# Mutational analysis of a minibinder against cytidine deaminase

The starting design is a 94-residue helical minibinder directed at cytidine deaminase.

Target sequence: MDYKKLIKVALDYRNRAYSPYSDFKVGAAVLFESGEIYGGCNIENASFGATNCAERTGIFKGISEGESKIKAIAIVGSLEEYTYPCGICRQVIAEFGDEDIKVILAKSENDYIEKEMKEILPGAFKKDALGK

Starting binder sequence: SHHNMSPAEIMAELEAEVEEAKEELKEIVEEAIEKYNLSDDTIAEIEDLKQEFYDMLDEQLDDFGGSVDPFLAMLKRARKIFEVQVGMIIKAAQ

Predicted complex (target, then binder):
């Protein structure tokens, strides 16, 4: 599948970020099984726990409009590394789709990697987590 | 740039960044105490807030998901929000 259109939406929404505390911008674009795309940006808050990530912003927008299942999501944070969703956002993505959801981690429309949700749910960075 | 680092090297760097962030929060408290004539109760409230932020930073490090730049942005956000909340405590005490 060609994800360039999805990444373009994520890049556009990244520019809309409300990030006065970190100056870090994240954009996301959520493709639902309907074929509709909903963009989101991170929206920070002076209460640390009330900060809303770009992924959740886009997902909740789509859900509130009647969408139900995520087919793919593109995420653009830093342009120097691929930005993975945090643990909370991974759980939110997983709530609204199957383990084969495509997660597109992009730096630009020509520089991205594709993951399946099953590859990142247990934690892409998890090493030697043999804690029983 | 950190994209060529091993997981162990990344974690060591992030641990150092968390310790630096904690020191910055401590400095914010010290500067507030020096600049304002704060009651013991107000100082205790600010110290409690600092400990809450320390606990949050440790939790974020434990839950690190593999992306360094958003983690560093979280540290910057935490410092800035801590400054704002300390200022609100001080304003309410005056």
């Amino acid at each position: 599948m060609d994800y360039k259109k999805l990444i373009k939406v994520a890049l556009d929404y990244r520019n809309r970020a409300y990030s006065p505390y970190s100056d870090f911008k994240v954009g996301a674009a959520v493709l639902f099984e309907s074929g509709e795309i909903y963009g989101g940006c991170n929206i920070e808050n002076a209460s640390f726990g009330a900060t809303n990530c770009a992924e959740r912003t886009g997902i909740f927008k789509g859900i509130s409009e009647g969408e139900s299942k995520i087919k793919a999501i593109a995420i653009v944070g830093s342009l120097e590394e691929y930005t993975y969703p945090c643990g909370i956002c991974r759980q939110v993505i997983a709530e609204f789709g199957d383990e084969d959801i495509k997660v597109i981690l992009a730096k630009s429309e020509n520089d991205y990697i594709e993951k399946e949700m099953k590859e990142i749910l247990p934690g892409a960075f998890k090493k030697d987590a043999l804690g029983k | 740039s950190h994209h060529n680092m091993s997981p162990a090297e990344i974690m060591a760097e992030l641990e150092a960044e968390v310790e630096e962030a904690k020191e910055e929060l401590k400095e914010i408290v010290e500067e507030a105490i020096e600049k304002y004539n704060l009651s013991d109760d107000t100082i205790a409230e600010i110290e409690d807030l600092k400990q809450e932020f320390y606990d949050m930073l440790d939790e974020q490090l434990d839950d690190f998901g593999g992306s360094v730049d958003p983690f560093l942005a979280m540290l910057k956000r935490a410092r800035k929000i801590f400054e704002v909340q300390v200022g609100m405590i001080i304003k309410a005490a005056q």

Binder helix 3 lies across a surface formed largely by target loops. Its residues Asp69, Pro70 and Ala73 meet target Phe24, while Arg77, Lys80 and Ile81 meet target Tyr21, and Met74 and Ala78 rest against target Phe48. Binder helix 1 and loop residue Phe64 cover target Phe125.

Every structure and binding outcome described here is computed, not measured. Each variant is built on and compared with the reference, the best design up to that point. Residues belong to the binder unless assigned to the target.

## 1. Ile81Tyr

Ile81, in helix 3, packs against target Tyr21, Ala46 and Phe48. After Ile81Tyr, the binder is predicted to hold the target far more loosely than the reference does. No reliable binding mode emerges, possibly because the ring is too bulky for the space isoleucine fills.

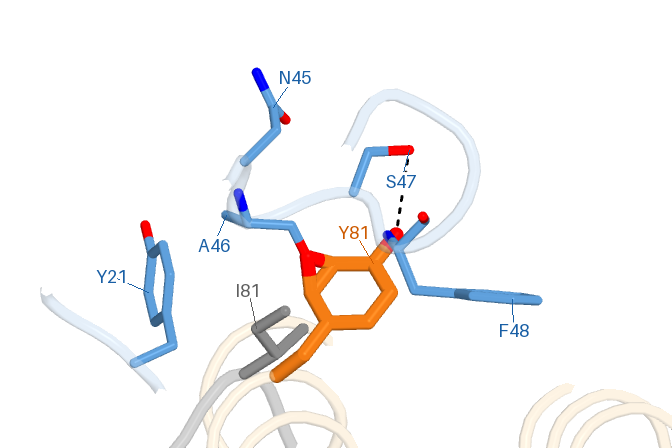
Ile81Tyr near target Tyr21, Ala46 and Phe48, with the old side chain gray, the new one orange and target residues blue. Only one of the repeated predictions is pictured each time, with dashes for its possible hydrogen bonds; only those that persist from model to model count as bonds in the text.

## 2. Asp69Lys/Ala78Val

Both positions lie in helix 3. Asp69 touches target Phe24 and hydrogen-bonds to target Ser78 and Glu81, despite sharing the glutamate's charge, while Ala78 contacts target Phe48. The predicted outcome is a large loss of affinity. The binder cannot be placed with confidence, and neither mutation can be blamed individually.

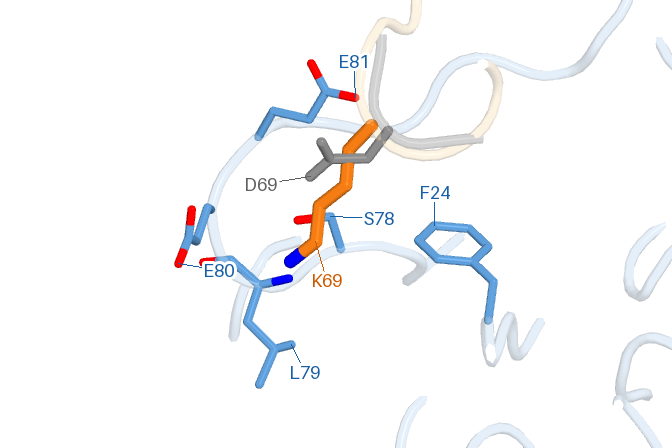
Asp69Lys, overlaid on the reference pose, near target Phe24, Ser78 and Glu81.

## 3. Lys76Asp

Lys76, in helix 3, forms a salt bridge with target Asp23 and a hydrogen bond to the backbone of target Ser22. Following Lys76Asp, predicted binding is reduced. The pose becomes uncertain, but the charge reversal plausibly turns attraction to target Asp23 into repulsion.

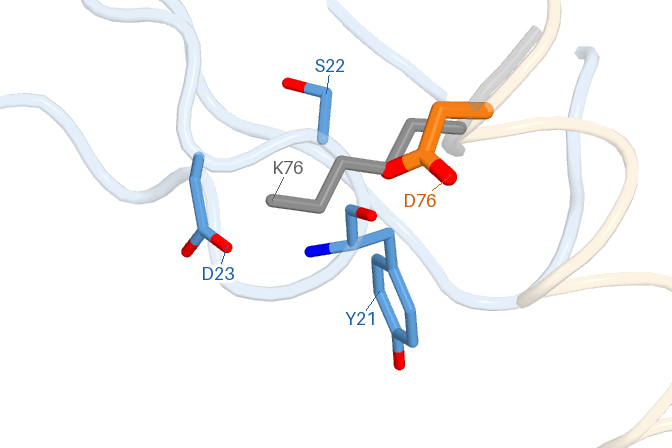
Lys76Asp beside target Tyr21, Ser22 and Asp23.

## 4. Ser67Gly/Asp69Leu/Pro70Asn

Loop residue Ser67 hydrogen-bonds to the backbone of target Tyr84, Asp69 lies close to the acidic target Glu81, and Pro70 rests on target Phe24. With these mutations, the modelled binder grips the target far more tightly, and the variant becomes the reference.

The pose shifts. Leu69 packs against target Phe24, Glu81 and Thr83, Asn70 now bonds to the backbone of target Tyr84, and Gly67 only grazes the surface. Replacing a repelled charge with nonpolar packing is a likely benefit, although this variant cannot apportion the credit.

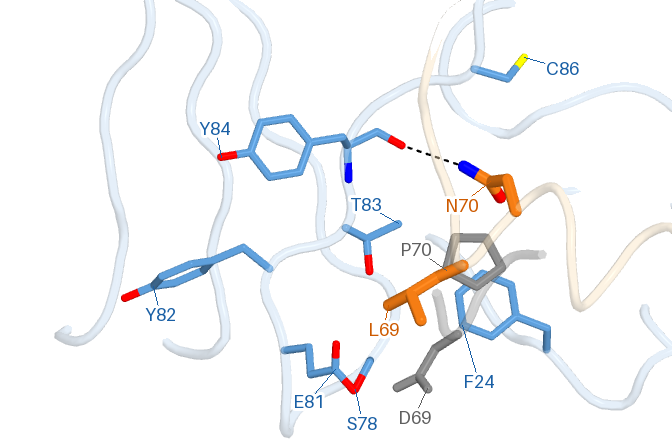
Asp69Leu and Pro70Asn near target Phe24, Glu81, Thr83 and Tyr84.

## 5. Asp62Leu/Gly66Val/Ala78Gly

The backbone of Asp62, in helix 2, bonds to target Lys126. Loop residue Gly66 skims target residues including Gly87 and Arg90, and Ala78 contacts target Phe48. A large drop in affinity is predicted.

Leu62 has no stable partner, and Val66 and Gly78 make only marginal contact. The binder moves, and Arg77 gains a bond to the backbone of target Phe48, but Phe64 leaves target Phe125 and Gly65 loses its bond to target Arg90. Valine may crowd the loop, though the other mutations could also contribute.

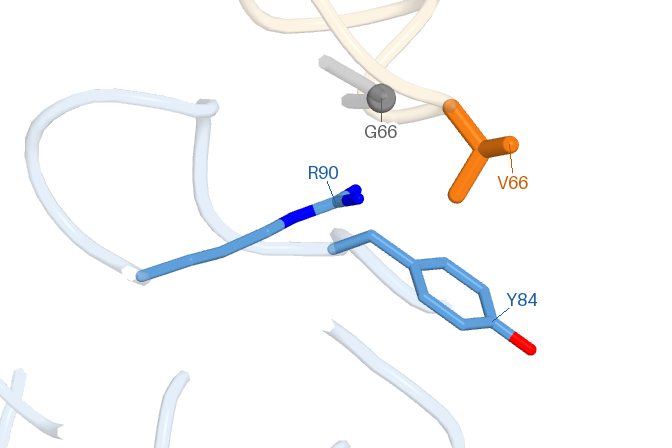
Gly66Val near target Tyr84 and Arg90.

## 6. Arg77Trp

Arg77, in helix 3, lies against target Tyr21 and Glu44 and hydrogen-bonds to target Thr51. Following Arg77Trp, computed binding is enhanced, and the mutation is carried forward.

Trp77 packs against target Tyr21 and Phe48 and bonds to the backbone of target Asn45. The broad indole ring probably suits these aromatic neighbours well enough to outweigh the loss of hydrogen bonds from Gly65 to target Arg90 and from Lys76 to target Ser22.

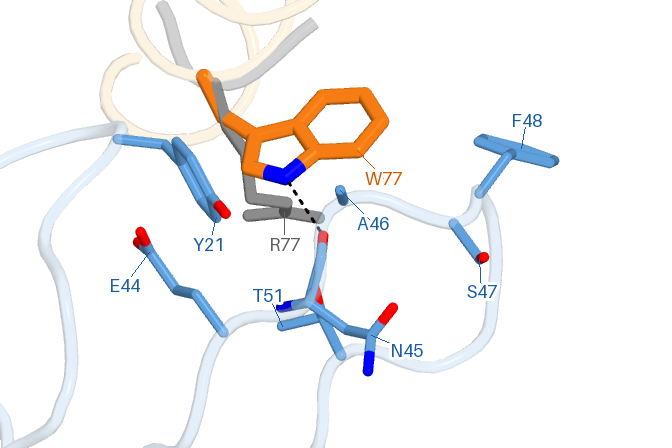
Arg77Trp among target Tyr21, Asn45, Phe48 and Thr51.

## 7. Pro7Ser/Gln85Lys

Pro7, in helix 1, contacts target Ala124, and Gln85, in helix 3, brushes target Ala46. The variant is expected to hold the target about as tightly as the reference, which is retained. Ser7 grazes target Leu130 and Lys85 remains marginal at target Ala46, suggesting that both positions are peripheral.

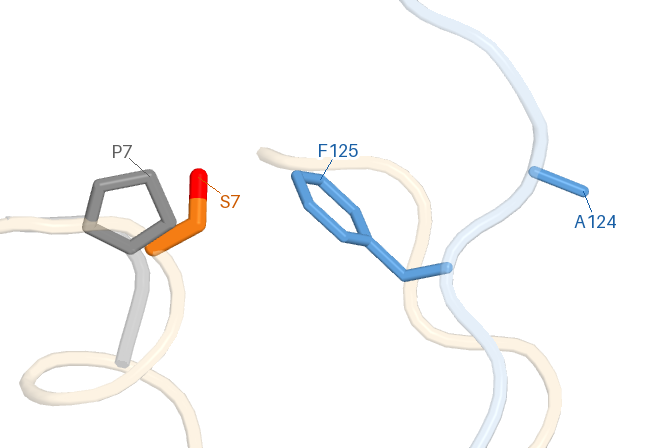
Pro7Ser near target Ala124 and Phe125.

## 8. Phe64Trp

Phe64, in the loop before helix 3, packs against target Phe125 and Leu130. The prediction for Phe64Trp is a large loss of affinity. Trp64 makes no persistent target contact, and its larger, fused ring may be hard to accommodate here.

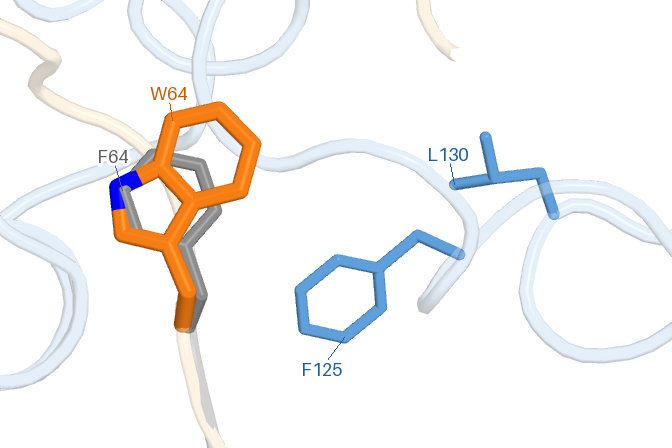
Phe64Trp near target Phe125 and Leu130.

## 9. Asp63Ser/Ile81Leu

Asp63, in helix 2, lightly touches target Lys127, while Ile81 sits against target Tyr21 and Ala46. Following these mutations, modelled binding is sharply reduced. Ser63 has no lasting contact and Leu81 keeps the same partners. Altered branching at position 81 or the missing charge near target Lys127 could be responsible.

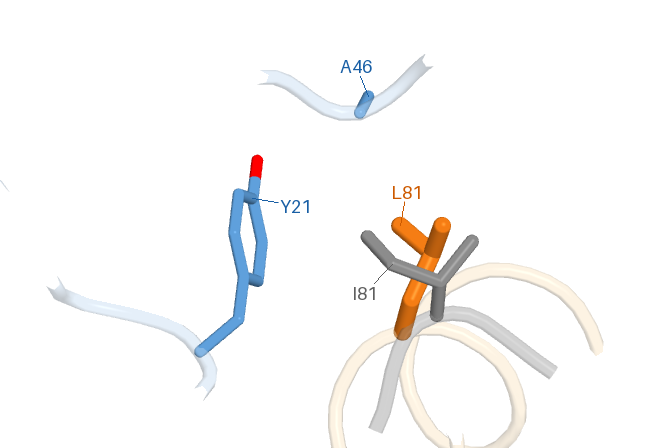
Ile81Leu beside target Tyr21 and Ala46.

## 10. Ile81Met

Here Ile81, the partner of target Tyr21 and Ala46, changes alone. After Ile81Met, the predicted hold on the target is far looser. Met81 touches the same residues, so the contacts do not explain the result. Taken with the tyrosine and leucine variants, it suggests a need for isoleucine's compact, β-branched shape.

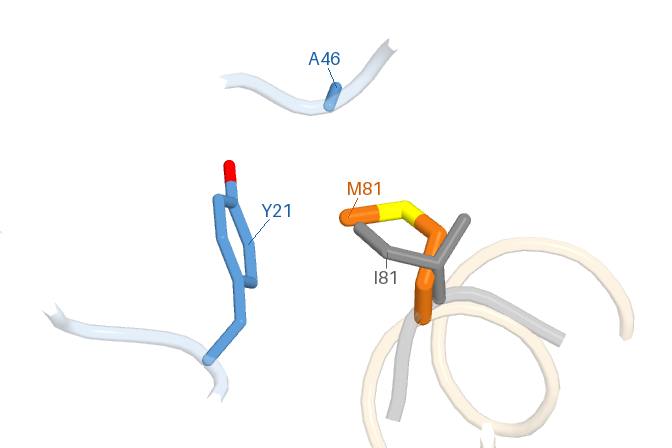
Ile81Met beside target Tyr21 and Ala46.

## 11. Leu69Asp

Leu69 packs against target Phe24, Glu81 and Thr83, and this mutation restores the starting residue. The computed outcome is a large loss of affinity.

Asp69 still touches target Phe24 and hydrogen-bonds to target Thr83, but Phe64 loses target Phe125. A carboxylate is probably a poor match for a site bordered by an aromatic ring and a glutamate. This isolated reversal supports a substantial role for Leu69 in variant 4.

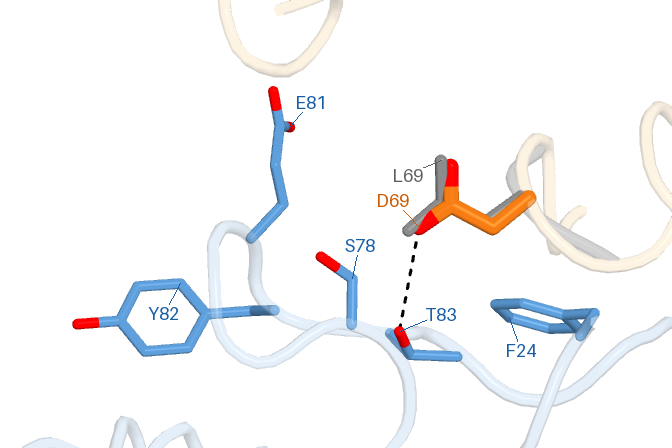
Leu69Asp near target Phe24, Glu81 and Thr83.

## 12. Asn70Pro/Val84Ile

Asn70 bonds to the backbone of target Tyr84, whereas Val84, farther along helix 3, has no stable target contact. Following these mutations, predicted binding is enhanced, and both enter the reference.

Pro70 packs against target Phe24 and Thr83, and the longer Ile84 reaches target Tyr21. Both add nonpolar contact, and proline may also stiffen the start of the helix, but their shares are not separated here.

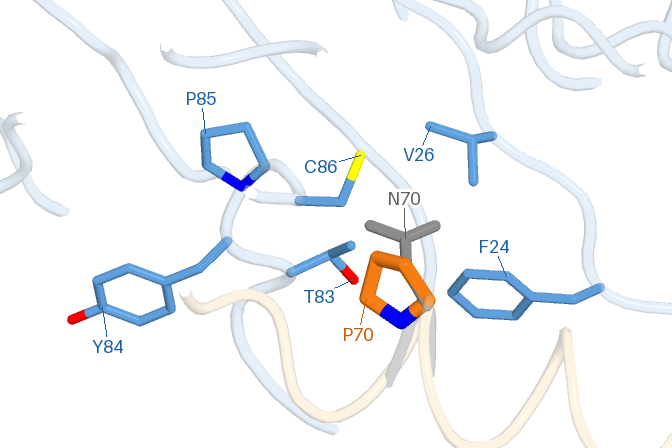
Asn70Pro near target Phe24, Thr83 and Tyr84.

## 13. Gly65Gln/Gly67Glu/Gln85Tyr

Gly65 skims target Gly87, Arg90 and Phe125, Gly67 skims target Tyr84 to Cys86 and Arg90, and Gln85 brushes target Ala46. The variant is predicted to bind far more loosely than the reference. No dependable pose is found. The loop may need the small size and flexibility of glycine, although Tyr85 cannot be excluded as a cause.

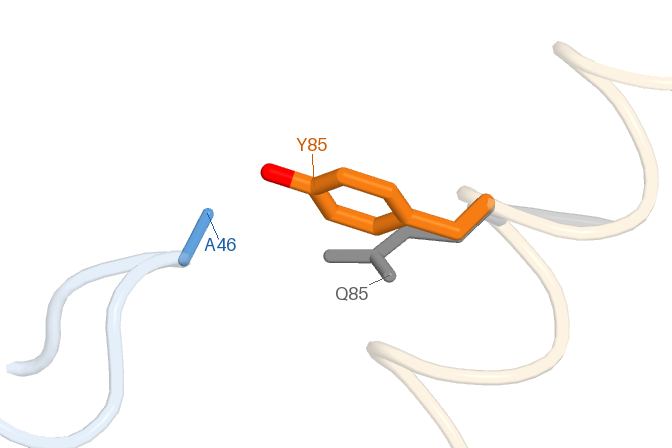
Gln85Tyr, overlaid on the reference pose, near target Ala46.

## 14. Asp62Ala/Phe64Tyr/Pro70Asn

Asp62 now has no consistent target contact, Phe64 rests on target Phe125, and Pro70 meets target Phe24 and Thr83. A large loss of affinity is expected. Ala62 stays clear of the target, Tyr64 disengages, and Asn70 keeps proline's partners without recovering its earlier backbone hydrogen bond. The cause is unresolved among the three mutations.

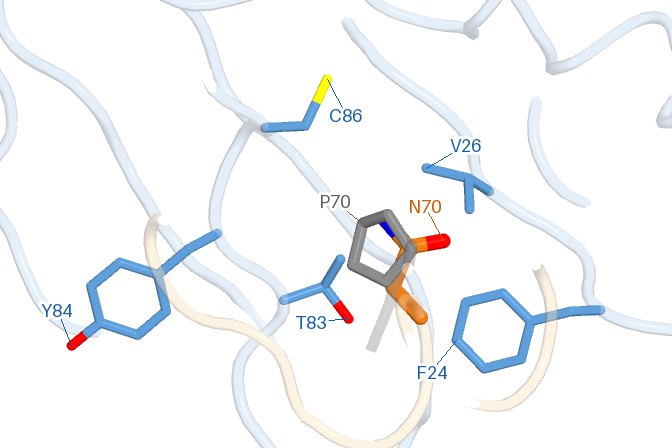
Pro70Asn near target Phe24, Thr83 and Tyr84.

## 15. Asp48Ala/Phe64Tyr/Pro70Asn

The same mutations of Phe64 and Pro70 now accompany one at Asp48, a helix 2 residue with no stable target contact. Computed binding is greatly reduced. Ala48 remains uninvolved, Tyr64 keeps target Phe125, and Asn70 keeps target Phe24 and Thr83. These contacts offer no explanation, but the repeated result points to the shared mutations.

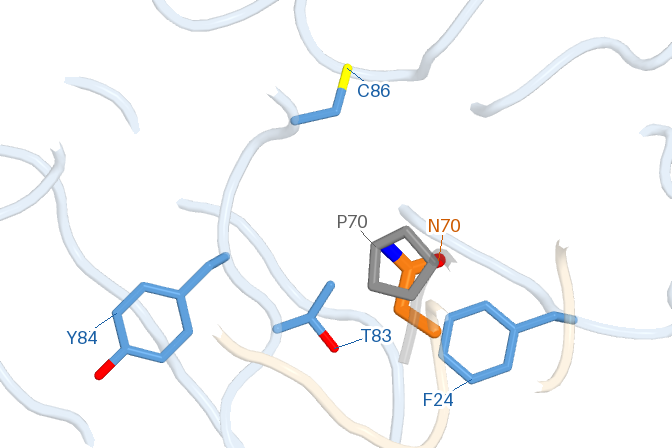
Pro70Asn beside target Phe24, Thr83 and Cys86.

## 16. Phe64Tyr

Phe64, which packs against target Phe125, gains a hydroxyl group with no accompanying mutation. The modelled binder holds the target about as tightly as before, and the reference is unchanged.

Tyr64 lacks a persistent contact, but Gly66 forms a backbone hydrogen bond with target Gly87 and Trp77 reaches target Ser47, perhaps compensating. Losing the target Phe125 contact therefore seems insufficient to explain the result for Phe64Trp.

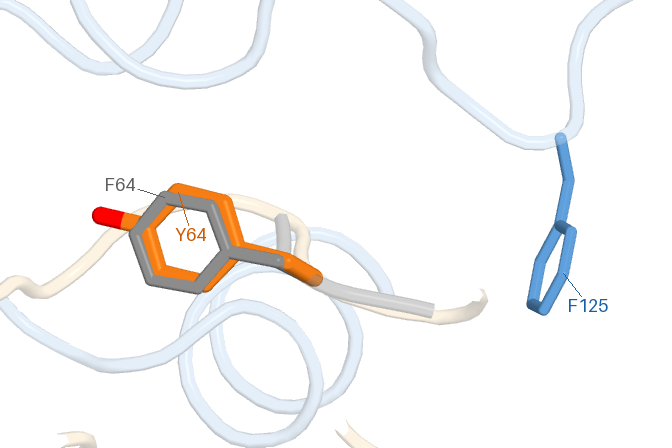
Phe64Tyr near target Phe125.

## 17. Met56Val/Leu69Lys

Met56, in helix 2, no longer contacts the target consistently, while Leu69 lies against target Phe24, Glu81 and Thr83. The predicted outcome is a large loss of affinity, with no reliable pose. Lysine might be thought to complement target Glu81, yet both variants carrying it fare poorly. This fits a nonpolar preference at position 69, though each includes a second mutation.

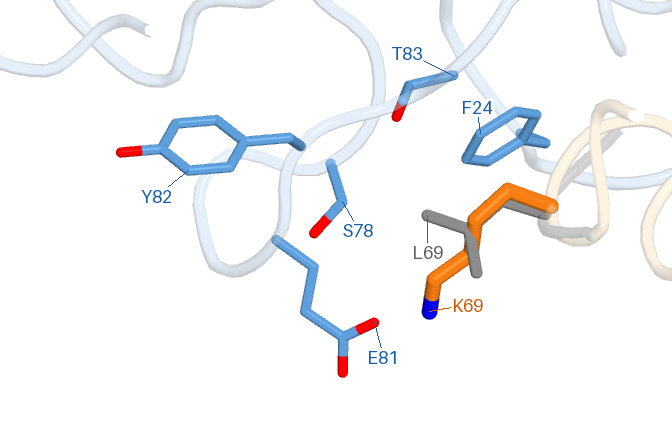
Leu69Lys near target Phe24, Glu81 and Thr83.

## 18. Trp77Tyr

Trp77 packs against target Tyr21, Ala46 and Phe48 and bonds to the backbone of target Asn45. Following Trp77Tyr, predicted binding is reduced.

Tyr77 keeps that bond and adds others to target Thr51 and the backbone of target Phe48. It trades target Ala46 for Ser22, however, and Gln60 loses its contact with target Phe48. As with arginine, polar contacts appear to be worth less here than tryptophan's broad surface.

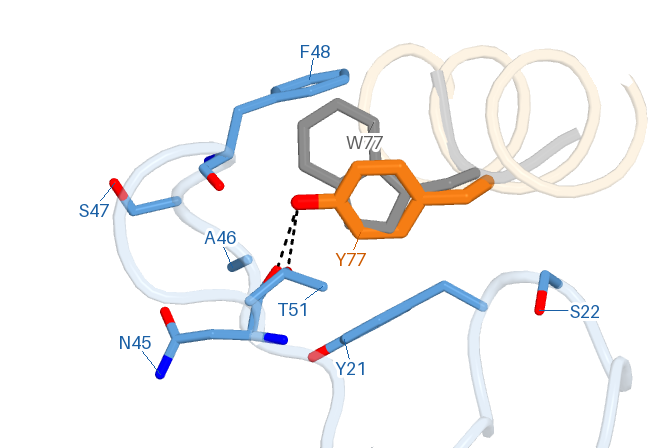
Trp77Tyr among target Tyr21, Asn45, Phe48 and Thr51.

## 19. Phe64Tyr/Pro70Asn

Phe64, on target Phe125, and Pro70, on target Phe24 and Thr83, change without a third mutation. The binder is predicted to hold the target far more loosely.

Both new residues keep those partners, but the pose shifts. Leu69 loses target Phe24 and Thr83, and Gln60 loses target Phe48. New backbone bonds from Val68 and Leu69 to target Glu81, and a salt bridge from Lys76 to target Asp23, apparently fail to compensate. Because Phe64Tyr alone is neutral, Pro70Asn is implicated, at least alongside Tyr64. Proline may help keep Leu69 seated.

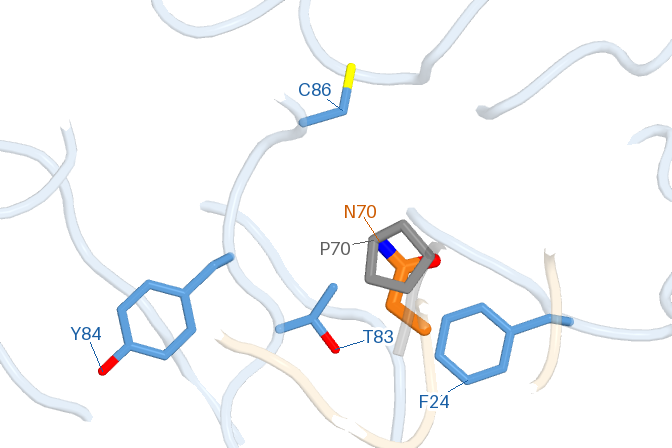
Pro70Asn near target Phe24, Thr83, Tyr84 and Cys86.

## Final design and target preferences

The best design overall is variant 12, which carries Ser67Gly, Asp69Leu, Arg77Trp and Val84Ile, with Pro70 restored. Its interface is modelled with confidence, and its predicted binding is far stronger than that of the starting design.

Final binder sequence: SHHNMSPAEIMAELEAEVEEAKEELKEIVEEAIEKYNLSDDTIAEIEDLKQEFYDMLDEQLDDFGGGVLPFLAMLKWARKIFEIQVGMIIKAAQ

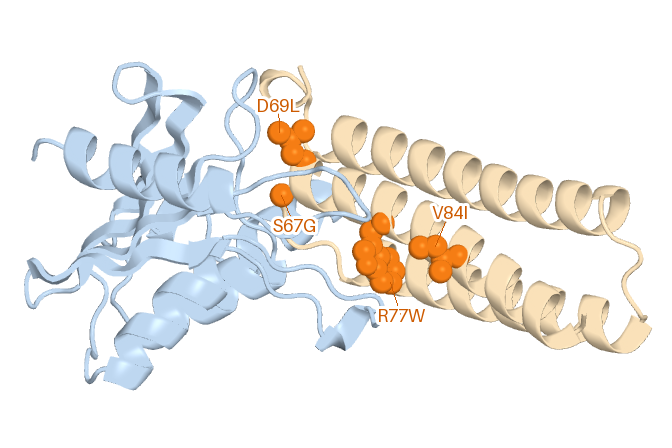
The final complex, with the target pale blue, the binder pale orange and side chains that differ from the start shown as orange spheres.

The predictions favor a largely nonpolar helix 3 fitted to the target's aromatic residues. Target Phe24 and Thr83 are best matched by leucine at binder position 69 and proline at 70. Target Tyr21 and Phe48 favor tryptophan at 77, which also bonds to the backbone of target Asn45. Isoleucine is preferred at 81, and Ile84 extends the packing on target Tyr21. Met74 and Gln60 flank target Phe48, while Pro7, Ile10 and Phe64 cover target Phe125, with tyrosine tolerated at 64 when introduced alone.

The predictions disfavor charge at 69, aspartate at 76, tryptophan at 64 and even conservative replacements of Ile81. Less certainly, they argue against replacing Pro70 or adding side chains to the glycines at 65 to 67. Across these variants, they favor close-fitting nonpolar packing over additional hydrogen bonds.